Shaping a nanobody against a bacterial thioredoxin family protein

The target is a bacterial protein of the thioredoxin family, possibly a single domain of it. The binding site spans helices, strands and loops, and mixes hydrophobic side chains with polar and acidic ones.

Target sequence: MFLYSRTGCCLCEGLEQRLRDLNLEQDIHPLTLVVVDIDSSDCSAPLRAQYDLEVPVLVLEDTELPRVSPRLSGDGLRHWLQRVCATVCAKEPGSD

Starting binder, a 126-residue nanobody: EVQLQASGGGLVQAGGSLRLSCAASGRLSPNGDVAWFRQAPGKEREFVTAIALAFDKTSYTDSVKGRFTISRDNAKNTVYLEMNSLKPEDTAVYYCATTRRPSYEPLIGEEDYYYWGQGTQVTVSS

Backbone model:
Amino acid sequence: MFLYSRTGCCLCEGLEQRLRDLNLEQDIHPLTLVVVDIDSSDCSAPLRAQYDLEVPVLVLEDTELPRVSPRLSGDGLRHWLQRVCATVCAKEPGSD
Amino acid sequence: EVQLQASGGGLVQAGGSLRLSCAASGRLSPNGDVAWFRQAPGKEREFVTAIALAFDKTSYTDSVKGRFTISRDNAKNTVYLEMNSLKPEDTAVYYCATTRRPSYEPLIGEEDYYYWGQGTQVTVSS
Repeated sequence: MFLYSRTGCCLCEGLEQRLRDLNLEQDIHPLTLVVVDIDSSDCSAPLRAQYDLEVPVLVLEDTELPRVSPRLSGDGLRHWLQRVCATVCAKEPGSD
Repeated sequence: EVQLQASGGGLVQAGGSLRLSCAASGRLSPNGDVAWFRQAPGKEREFVTAIALAFDKTSYTDSVKGRFTISRDNAKNTVYLEMNSLKPEDTAVYYCATTRRPSYEPLIGEEDYYYWGQGTQVTVSS
């Protein structure tokens, strides 16, 4: 799972911390969090332009996930992720 | 929906060079991958090279390392394959493909790519 983020973005940093607090690798098989700073030198200009006004953005497989409420945390966030992961895994790859 | 068009193939003598283009009709996903695969007559389609568009990270199959270069032009929505020091074993139909699945390292499996262009023939004579 990719989190597109920006340094100094309070919503981005808050979401990252709440996700790390869930211990995702143990609770959600085999979900790994990859955090991407869109302003880093590693990121391409088209990627930065896409997410410049959109961060934080979660992408799982080929699916951009719905926006997460800033107030959603702990078990509520864990259950939300479990439901979303089940929905994404139920889709066939390459569907419209 | 993305449609891909591969072009730039042709006949070239061994040691020569060609540049292939993969033009997209729609916008390429900025967090997806673009890859080149090739299929020689009577063989399975094999991975050649890919670029992860999010990070500009590249991967090459061992037989083309140092001879082939993948690159992109964001303004033209196009990915290129520069092929140098061509050998007769490089003779194949070359296909470009893309996926929207984000990856830090480029995906190398044929099954990972959902959108495929028509191929372009590359023939290298001895």

All structures and binding outcomes here are computed predictions, and none comes from an assay. Numbering runs sequentially along each chain and follows no antibody scheme. Target residues are always identified as such, and all others belong to the binder. Each design is made from the best one so far, called the working design, and compared with it.

In CDR3, Pro102 rests against target Phe2 and Val59, while Tyr104 grazes target Phe2 and Asp42. With P102A/Y104S, does the binder become less sticky?

Prediction: Yes, less sticky. No reliable pose emerges. Both mutations shrink a side chain, which may uncover hydrophobic surface around target Phe2.

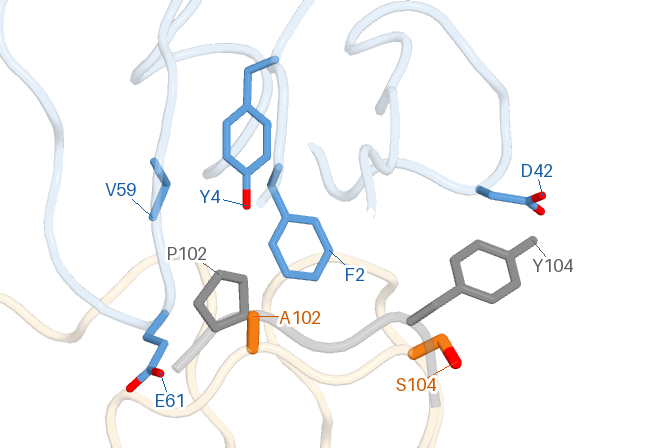
P102A/Y104S near target Phe2, Asp42 and Val59, with old side chains gray, new ones orange and target residues blue. Here and below, any dashes link polar atoms that lie close in one sampled model; a bond that most other predictions lack is treated as absent in the text.

Next to Pro102 and its contacts with target Phe2 and Val59, Ser103 only brushes that phenylalanine. Would one anticipate P102K/S103W to bind less well than the working design?

Prediction: Yes, weaker binding is anticipated. The binder's placement is uncertain. A charge may suit this hydrophobic patch poorly, or tryptophan may crowd it.

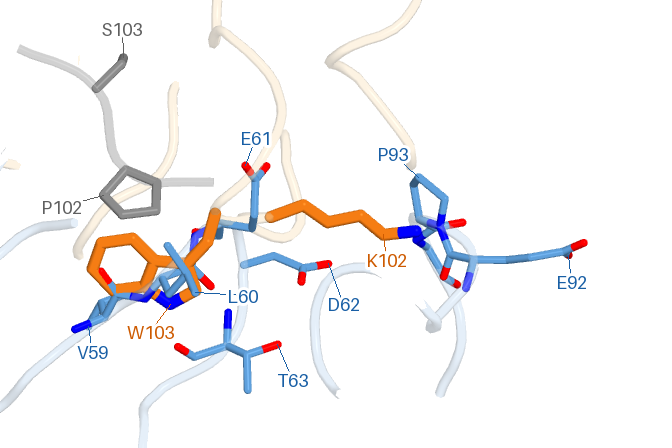
P102K/S103W laid onto the working design's pose, near target Val59, Glu61 and Pro93.

Leu28 in CDR1 makes no lasting contact. Ala54 in CDR2 touches target Leu47 and forms backbone hydrogen bonds with target Ser44. How does L28I/A54P change binding?

Prediction: It erodes binding, leaving no dependable pose. Proline lacks an amide hydrogen and constrains the backbone, so it could upset the pairing with target Ser44, though L28I may contribute.

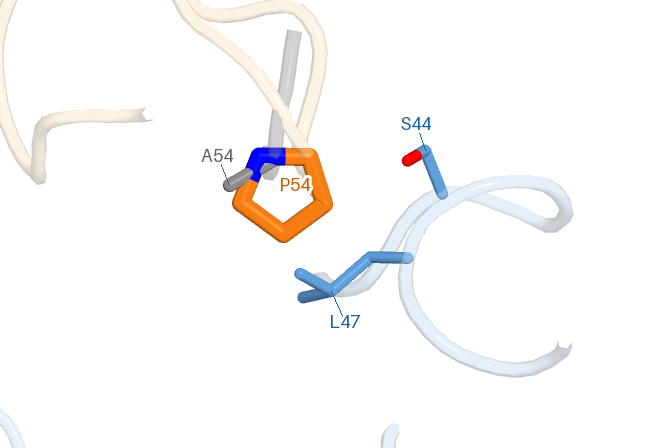
A54P laid onto the working design's pose, beside target Ser44 and Leu47.

In CDR2, Phe55 lies against target Phe2, Val36 and Cys43, and Asp56 just reaches target Ser44. Is the F55L/D56Y version a better binder than the working design?

Prediction: No, it is a poorer binder. Its contacts cannot be assigned with confidence. Leucine may fill the aromatic ring's space incompletely, or the new tyrosine may be too bulky.

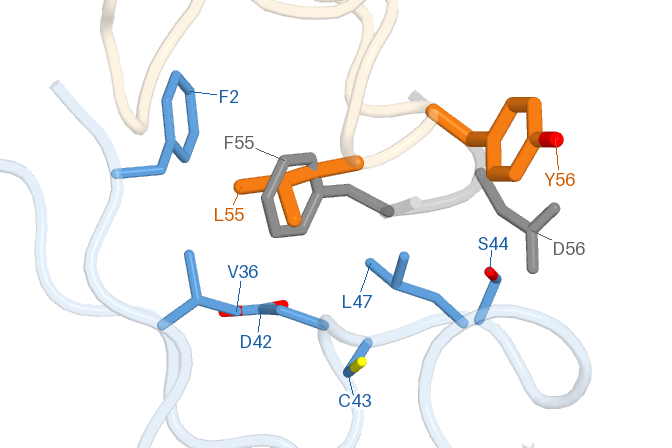
F55L/D56Y with target Phe2, Val36, Cys43 and Ser44.

Gly32 in CDR1 has no consistent contact with the target. Can G32V be regarded as beneficial for engagement?

Prediction: Yes, it is beneficial, and this becomes the working design. Val32 only skims target Asp62, but Asn31 now packs against target Val59 and Asp62, and Asp56 against target Ser44. Arg101 loses its salt bridge to target Glu61, and Pro102 its contact with target Val59. Valine probably acts indirectly, restricting a flexible loop and positioning its neighbour.

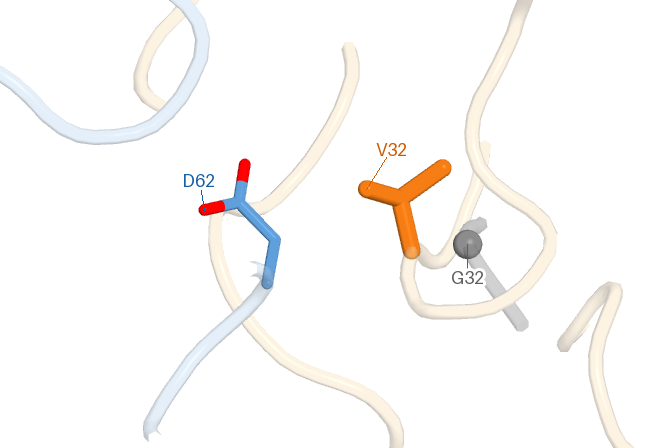
G32V beside target Asp62.

Leu53 and Ala54 in CDR2 both hydrogen-bond to target Ser44 through their backbones, and the alanine also meets target Leu47. If L53R/A54G were made, would the binder lose grip?

Prediction: Yes, its grip would loosen greatly. No trustworthy pose is found. Glycine removes a methyl group and frees the backbone, which could weaken this anchor, but the arginine's share is unknown.

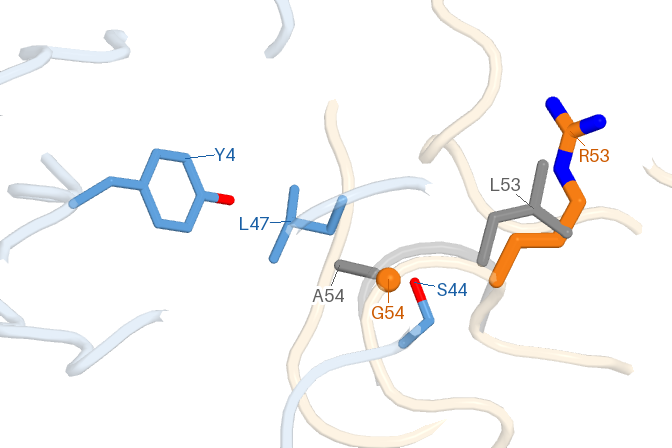
L53R/A54G laid onto the working design's pose, near target Tyr4, Ser44 and Leu47.

In CDR1, Ser29 lightly touches target Asp62, and Pro30 sits against Leu47 and Gln50 on a target helix. With S29G/P30F, does the binder become less sticky?

Prediction: Yes, less sticky. Phe30 keeps the helix contacts and adds target Pro46, but Gly29 holds no steady contact and Ala54 parts from target Leu47. A looser loop or a ring that displaces its neighbours may outweigh the added packing.

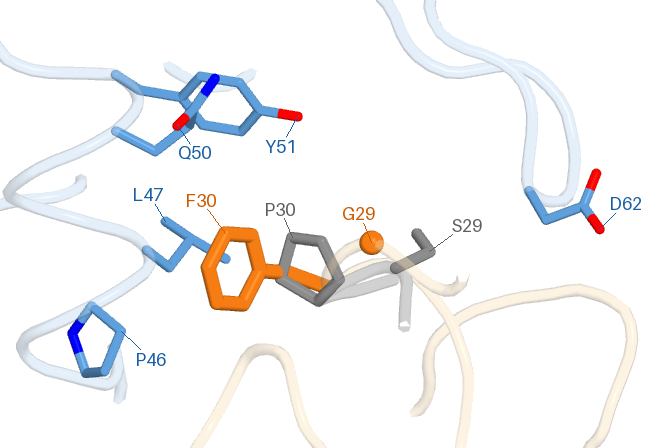
S29G/P30F with target Pro46, Leu47, Gln50 and Asp62.

The working design thus still has Ser29 grazing target Asp62 and Pro30 on target Leu47 and Gln50. Would one anticipate S29N/P30L to bind less well?

Prediction: No, one would anticipate better binding, and both mutations are carried forward. Asn29 hydrogen-bonds to the backbone of target Asp62, and Leu30 covers target Pro46, Leu47 and Gln50, although Tyr104 loses a contact with target Val34. Phenylalanine reached the same helix residues, so the advantage may lie in the new hydrogen bond or in leucine's smaller, more adaptable shape.

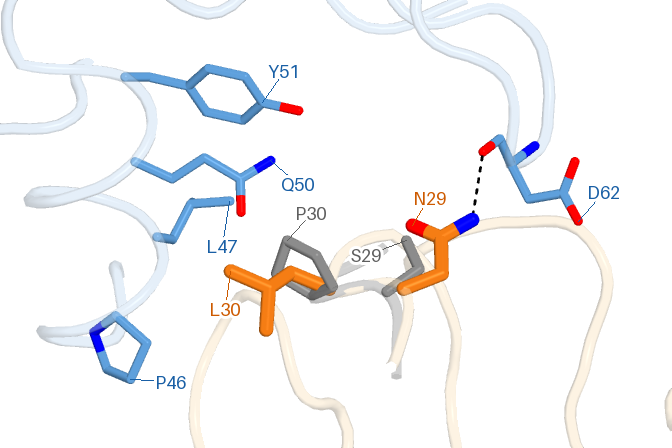
S29N/P30L with target Pro46, Leu47, Gln50 and Asp62.

Ala54 lies against target Leu47 while its backbone pairs with target Ser44. How does A54F change binding?

Prediction: It erodes binding severely, and the binder cannot be placed reliably. This mutation acts alone, which suggests that a ring cannot fit where the two backbones come so close.

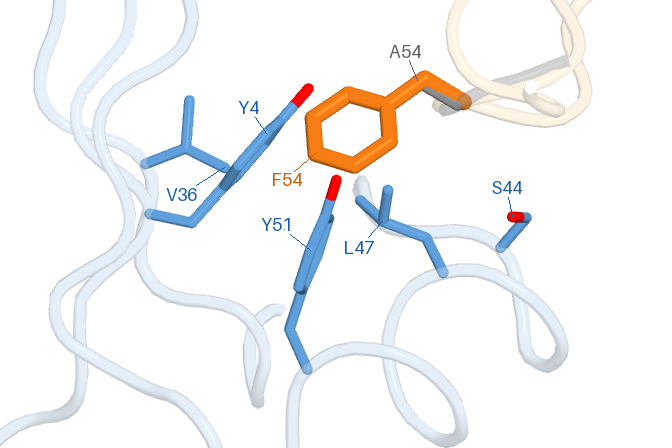
A54F laid onto the working design's pose, among target Tyr4, Val36, Ser44 and Leu47.

Asn31 in CDR1 hydrogen-bonds to target Tyr4 and Tyr51 and packs against target Tyr4, Val59 and Asp62. The backbone of Leu53 bonds to target Ser44. Is the N31E/L53N version a better binder?

Prediction: No, it is a far poorer binder, with no convincing pose. Glutamate is longer, lacks the amide's hydrogen-bond donor and brings negative charge near target Asp62. That could explain the loss, though L53N may share in it.

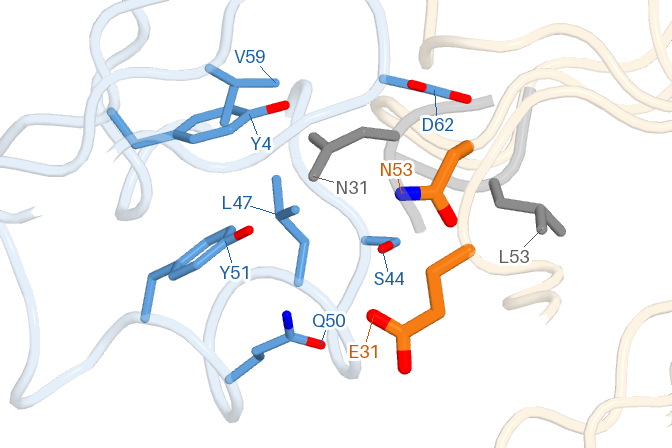
N31E/L53N laid onto the working design's pose, near target Tyr4, Ser44, Tyr51 and Asp62.

Can N31I, which replaces only the asparagine bonded to target Tyr4 and Tyr51, be regarded as beneficial for engagement?

Prediction: No, it is highly detrimental. The new contacts are uncertain. Isoleucine is not much larger than asparagine, but its side chain forms no hydrogen bonds, so it probably leaves both target tyrosines without their partner.

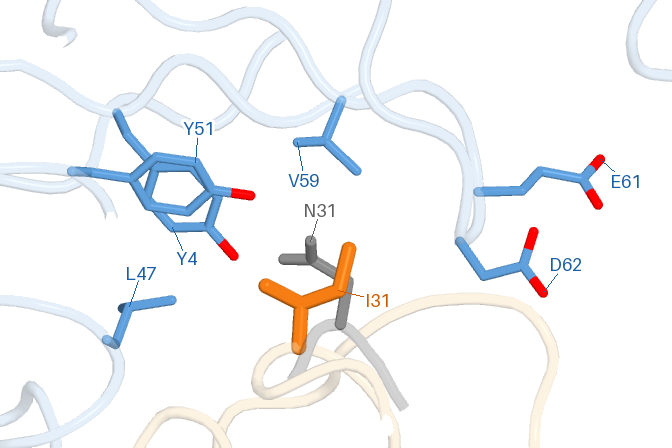
N31I laid onto the working design's pose, near target Tyr4, Tyr51 and Val59.

Phe55 now nestles among target Phe2, Val36, Asp42 and Cys43, and Tyr104 leans on target Asp42. If F55L/Y104G were made, would the binder lose grip?

Prediction: Yes, its grip would loosen sharply. No clear pose remains. Removing both rings likely strips packing from adjoining parts of the site. F55L again has a companion, so its own cost is unknown.

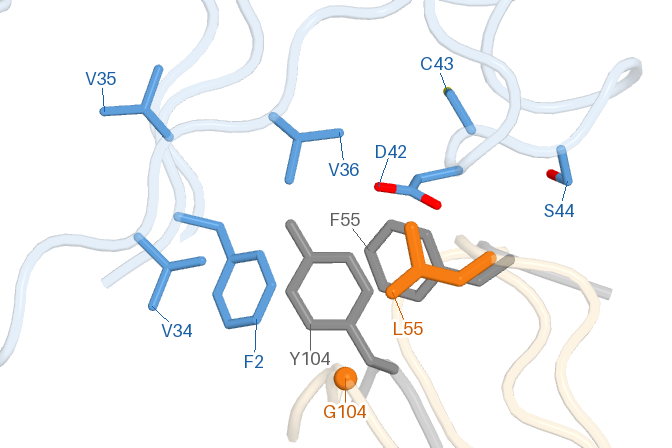
F55L/Y104G with target Phe2, Val34, Val36, Asp42 and Cys43.

With A54L, at the alanine that touches target Leu47 and pairs with target Ser44, does the binder become less sticky?

Prediction: Yes, far less sticky, and its position on the target is unresolved. Leucine, like phenylalanine, seems too large for this spot, however well a hydrophobic group might otherwise suit target Leu47.

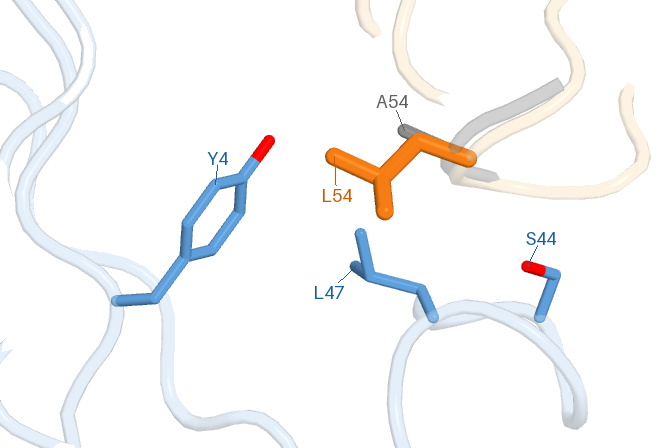
A54L laid onto the working design's pose, near target Tyr4, Ser44 and Leu47.

Val32 makes glancing contact with target Asp62, and Arg101 in CDR3 lies against target Glu61. Would one anticipate V32N/R101Y to bind less well?

Prediction: Yes, much weaker binding is anticipated. There is no secure pose to interpret. Asparagine may undo valine's shaping of CDR1, while tyrosine removes a positive charge beside an acidic target loop, and either could matter.

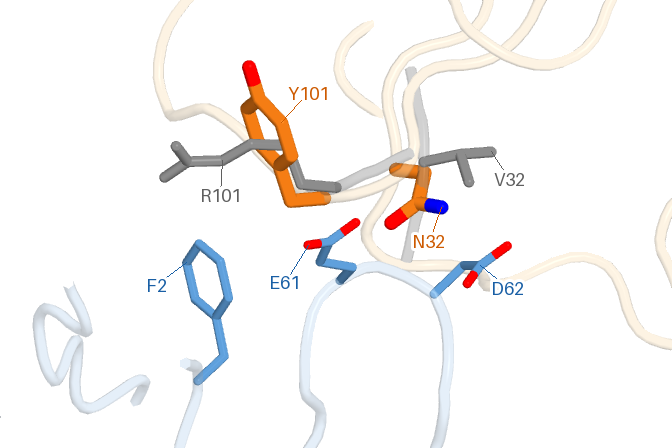
V32N/R101Y with target Phe2, Glu61 and Asp62.

Val32 sits at the edge of target Asp62, while Phe55 contacts target Phe2, Val36, Asp42 and Cys43. How does V32Y/F55W change binding?

Prediction: It erodes binding heavily, and no credible arrangement emerges. Both side chains grow, so crowding at either position is plausible.

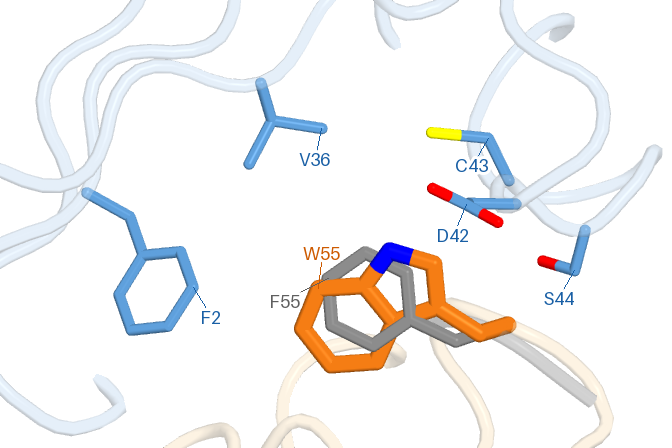
F55W laid onto the working design's pose, among target Phe2, Val36, Asp42 and Cys43.

In CDR3, Pro102 now rests on target Phe2, and Tyr104 on target Asp42. Is the P102L/Y104L version a better binder?

Prediction: Yes, it is the better binder and becomes the working design. Leu102 packs against target Phe2 and Val59 and forms a backbone-to-backbone hydrogen bond with target Glu61. Leu104 meets target Phe2 and Val34. In exchange, Leu30 leaves target Leu47, Phe55 leaves target Phe2, and Arg100 loses a salt bridge to target Glu61. The leucines plausibly cover these hydrophobic strands better than the small or charged replacements did, and removing proline frees a backbone amide for bonding. Neither mutation can be credited alone.

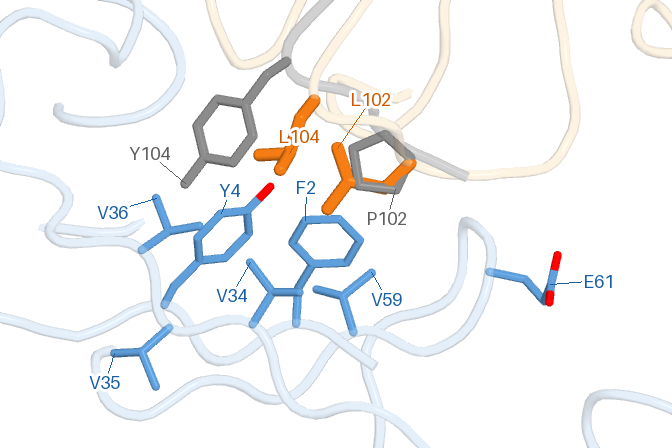
P102L/Y104L with target Phe2, Val34, Val59 and Glu61.

Asn31 bonds to target Tyr4 and Tyr51 and touches target Val59 and Asp62, while Phe55 lies on target Val36 and Cys43. Can N31F/F55K be regarded as beneficial for engagement?

Prediction: No, it is strongly detrimental, with no reliable pose. Both positions look mismatched, since a nonpolar ring replaces a hydrogen-bonding amide and a charge lands on hydrophobic surface.

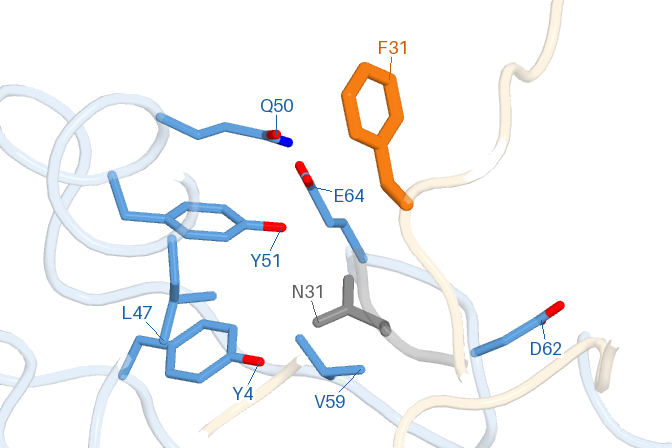
N31F laid onto the working design's pose, near target Tyr4, Tyr51, Val59 and Asp62.

Arg101 still lies alongside target Glu61. If R101G were made, would the binder lose grip?

Prediction: Yes, its grip would loosen. Gly101 only brushes target Glu61 and Asp62, and Leu102 slips off target Val59. Leu30 regains target Leu47, and Arg100 touches target Glu61 and hydrogen-bonds to the backbone of target Lys91, but these gains do not compensate. Arg101 may both complement the acidic loop and steady CDR3 for Leu102.

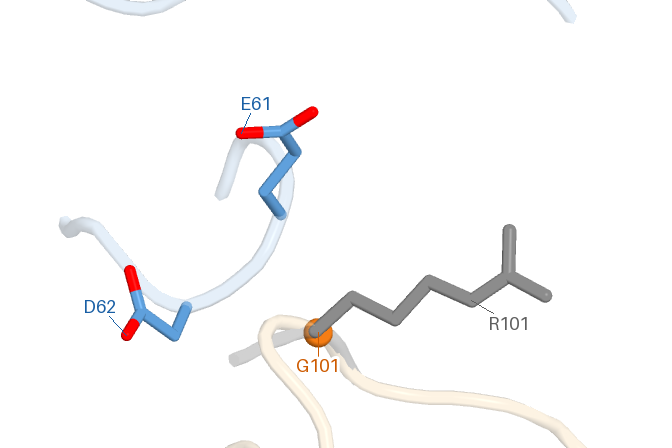
R101G beside target Glu61 and Asp62.

The best design overall carries S29N/P30L/G32V/P102L/Y104L. It is predicted to bind far better than the starting nanobody, with moderate confidence in the modelled interface.

Final sequence: EVQLQASGGGLVQAGGSLRLSCAASGRLNLNVDVAWFRQAPGKEREFVTAIALAFDKTSYTDSVKGRFTISRDNAKNTVYLEMNSLKPEDTAVYYCATTRRLSLEPLIGEEDYYYWGQGTQVTVSS

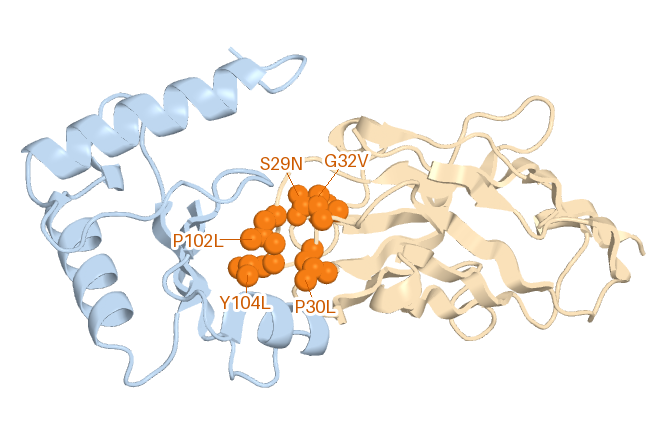
The final complex, with the target pale blue, the binder pale orange and side chains that differ from the start as orange spheres.

What does this target want from a binder? The predictions favor keeping two anchors. One is Asn31, a compact amide that hydrogen-bonds to target Tyr4 and Tyr51. The other is the backbone of Leu53 and Ala54, held against target Ser44, with apparently little room beyond alanine's methyl group. Beside them, Phe55 covers target Val36 and Cys43. Every design that replaces it fares worse, though each carries a second mutation.

Around these anchors, the predictions favor valine at 32, probably for loop shape, and asparagine at 29 paired with leucine at 30, reaching the backbone of target Asp62 and the nearby helix. In CDR3 they favor leucines together at 102 and 104, over target Phe2, Val34 and Val59, with Arg101 kept beside target Glu61.

The clearest things to avoid, each predicted to weaken binding on its own, are bulky side chains at 54, hydrophobic isoleucine at 31 and glycine at 101. Paired mutations also argue, less directly, against glycine or proline at 54, small or charged residues at 102, and small residues at 104.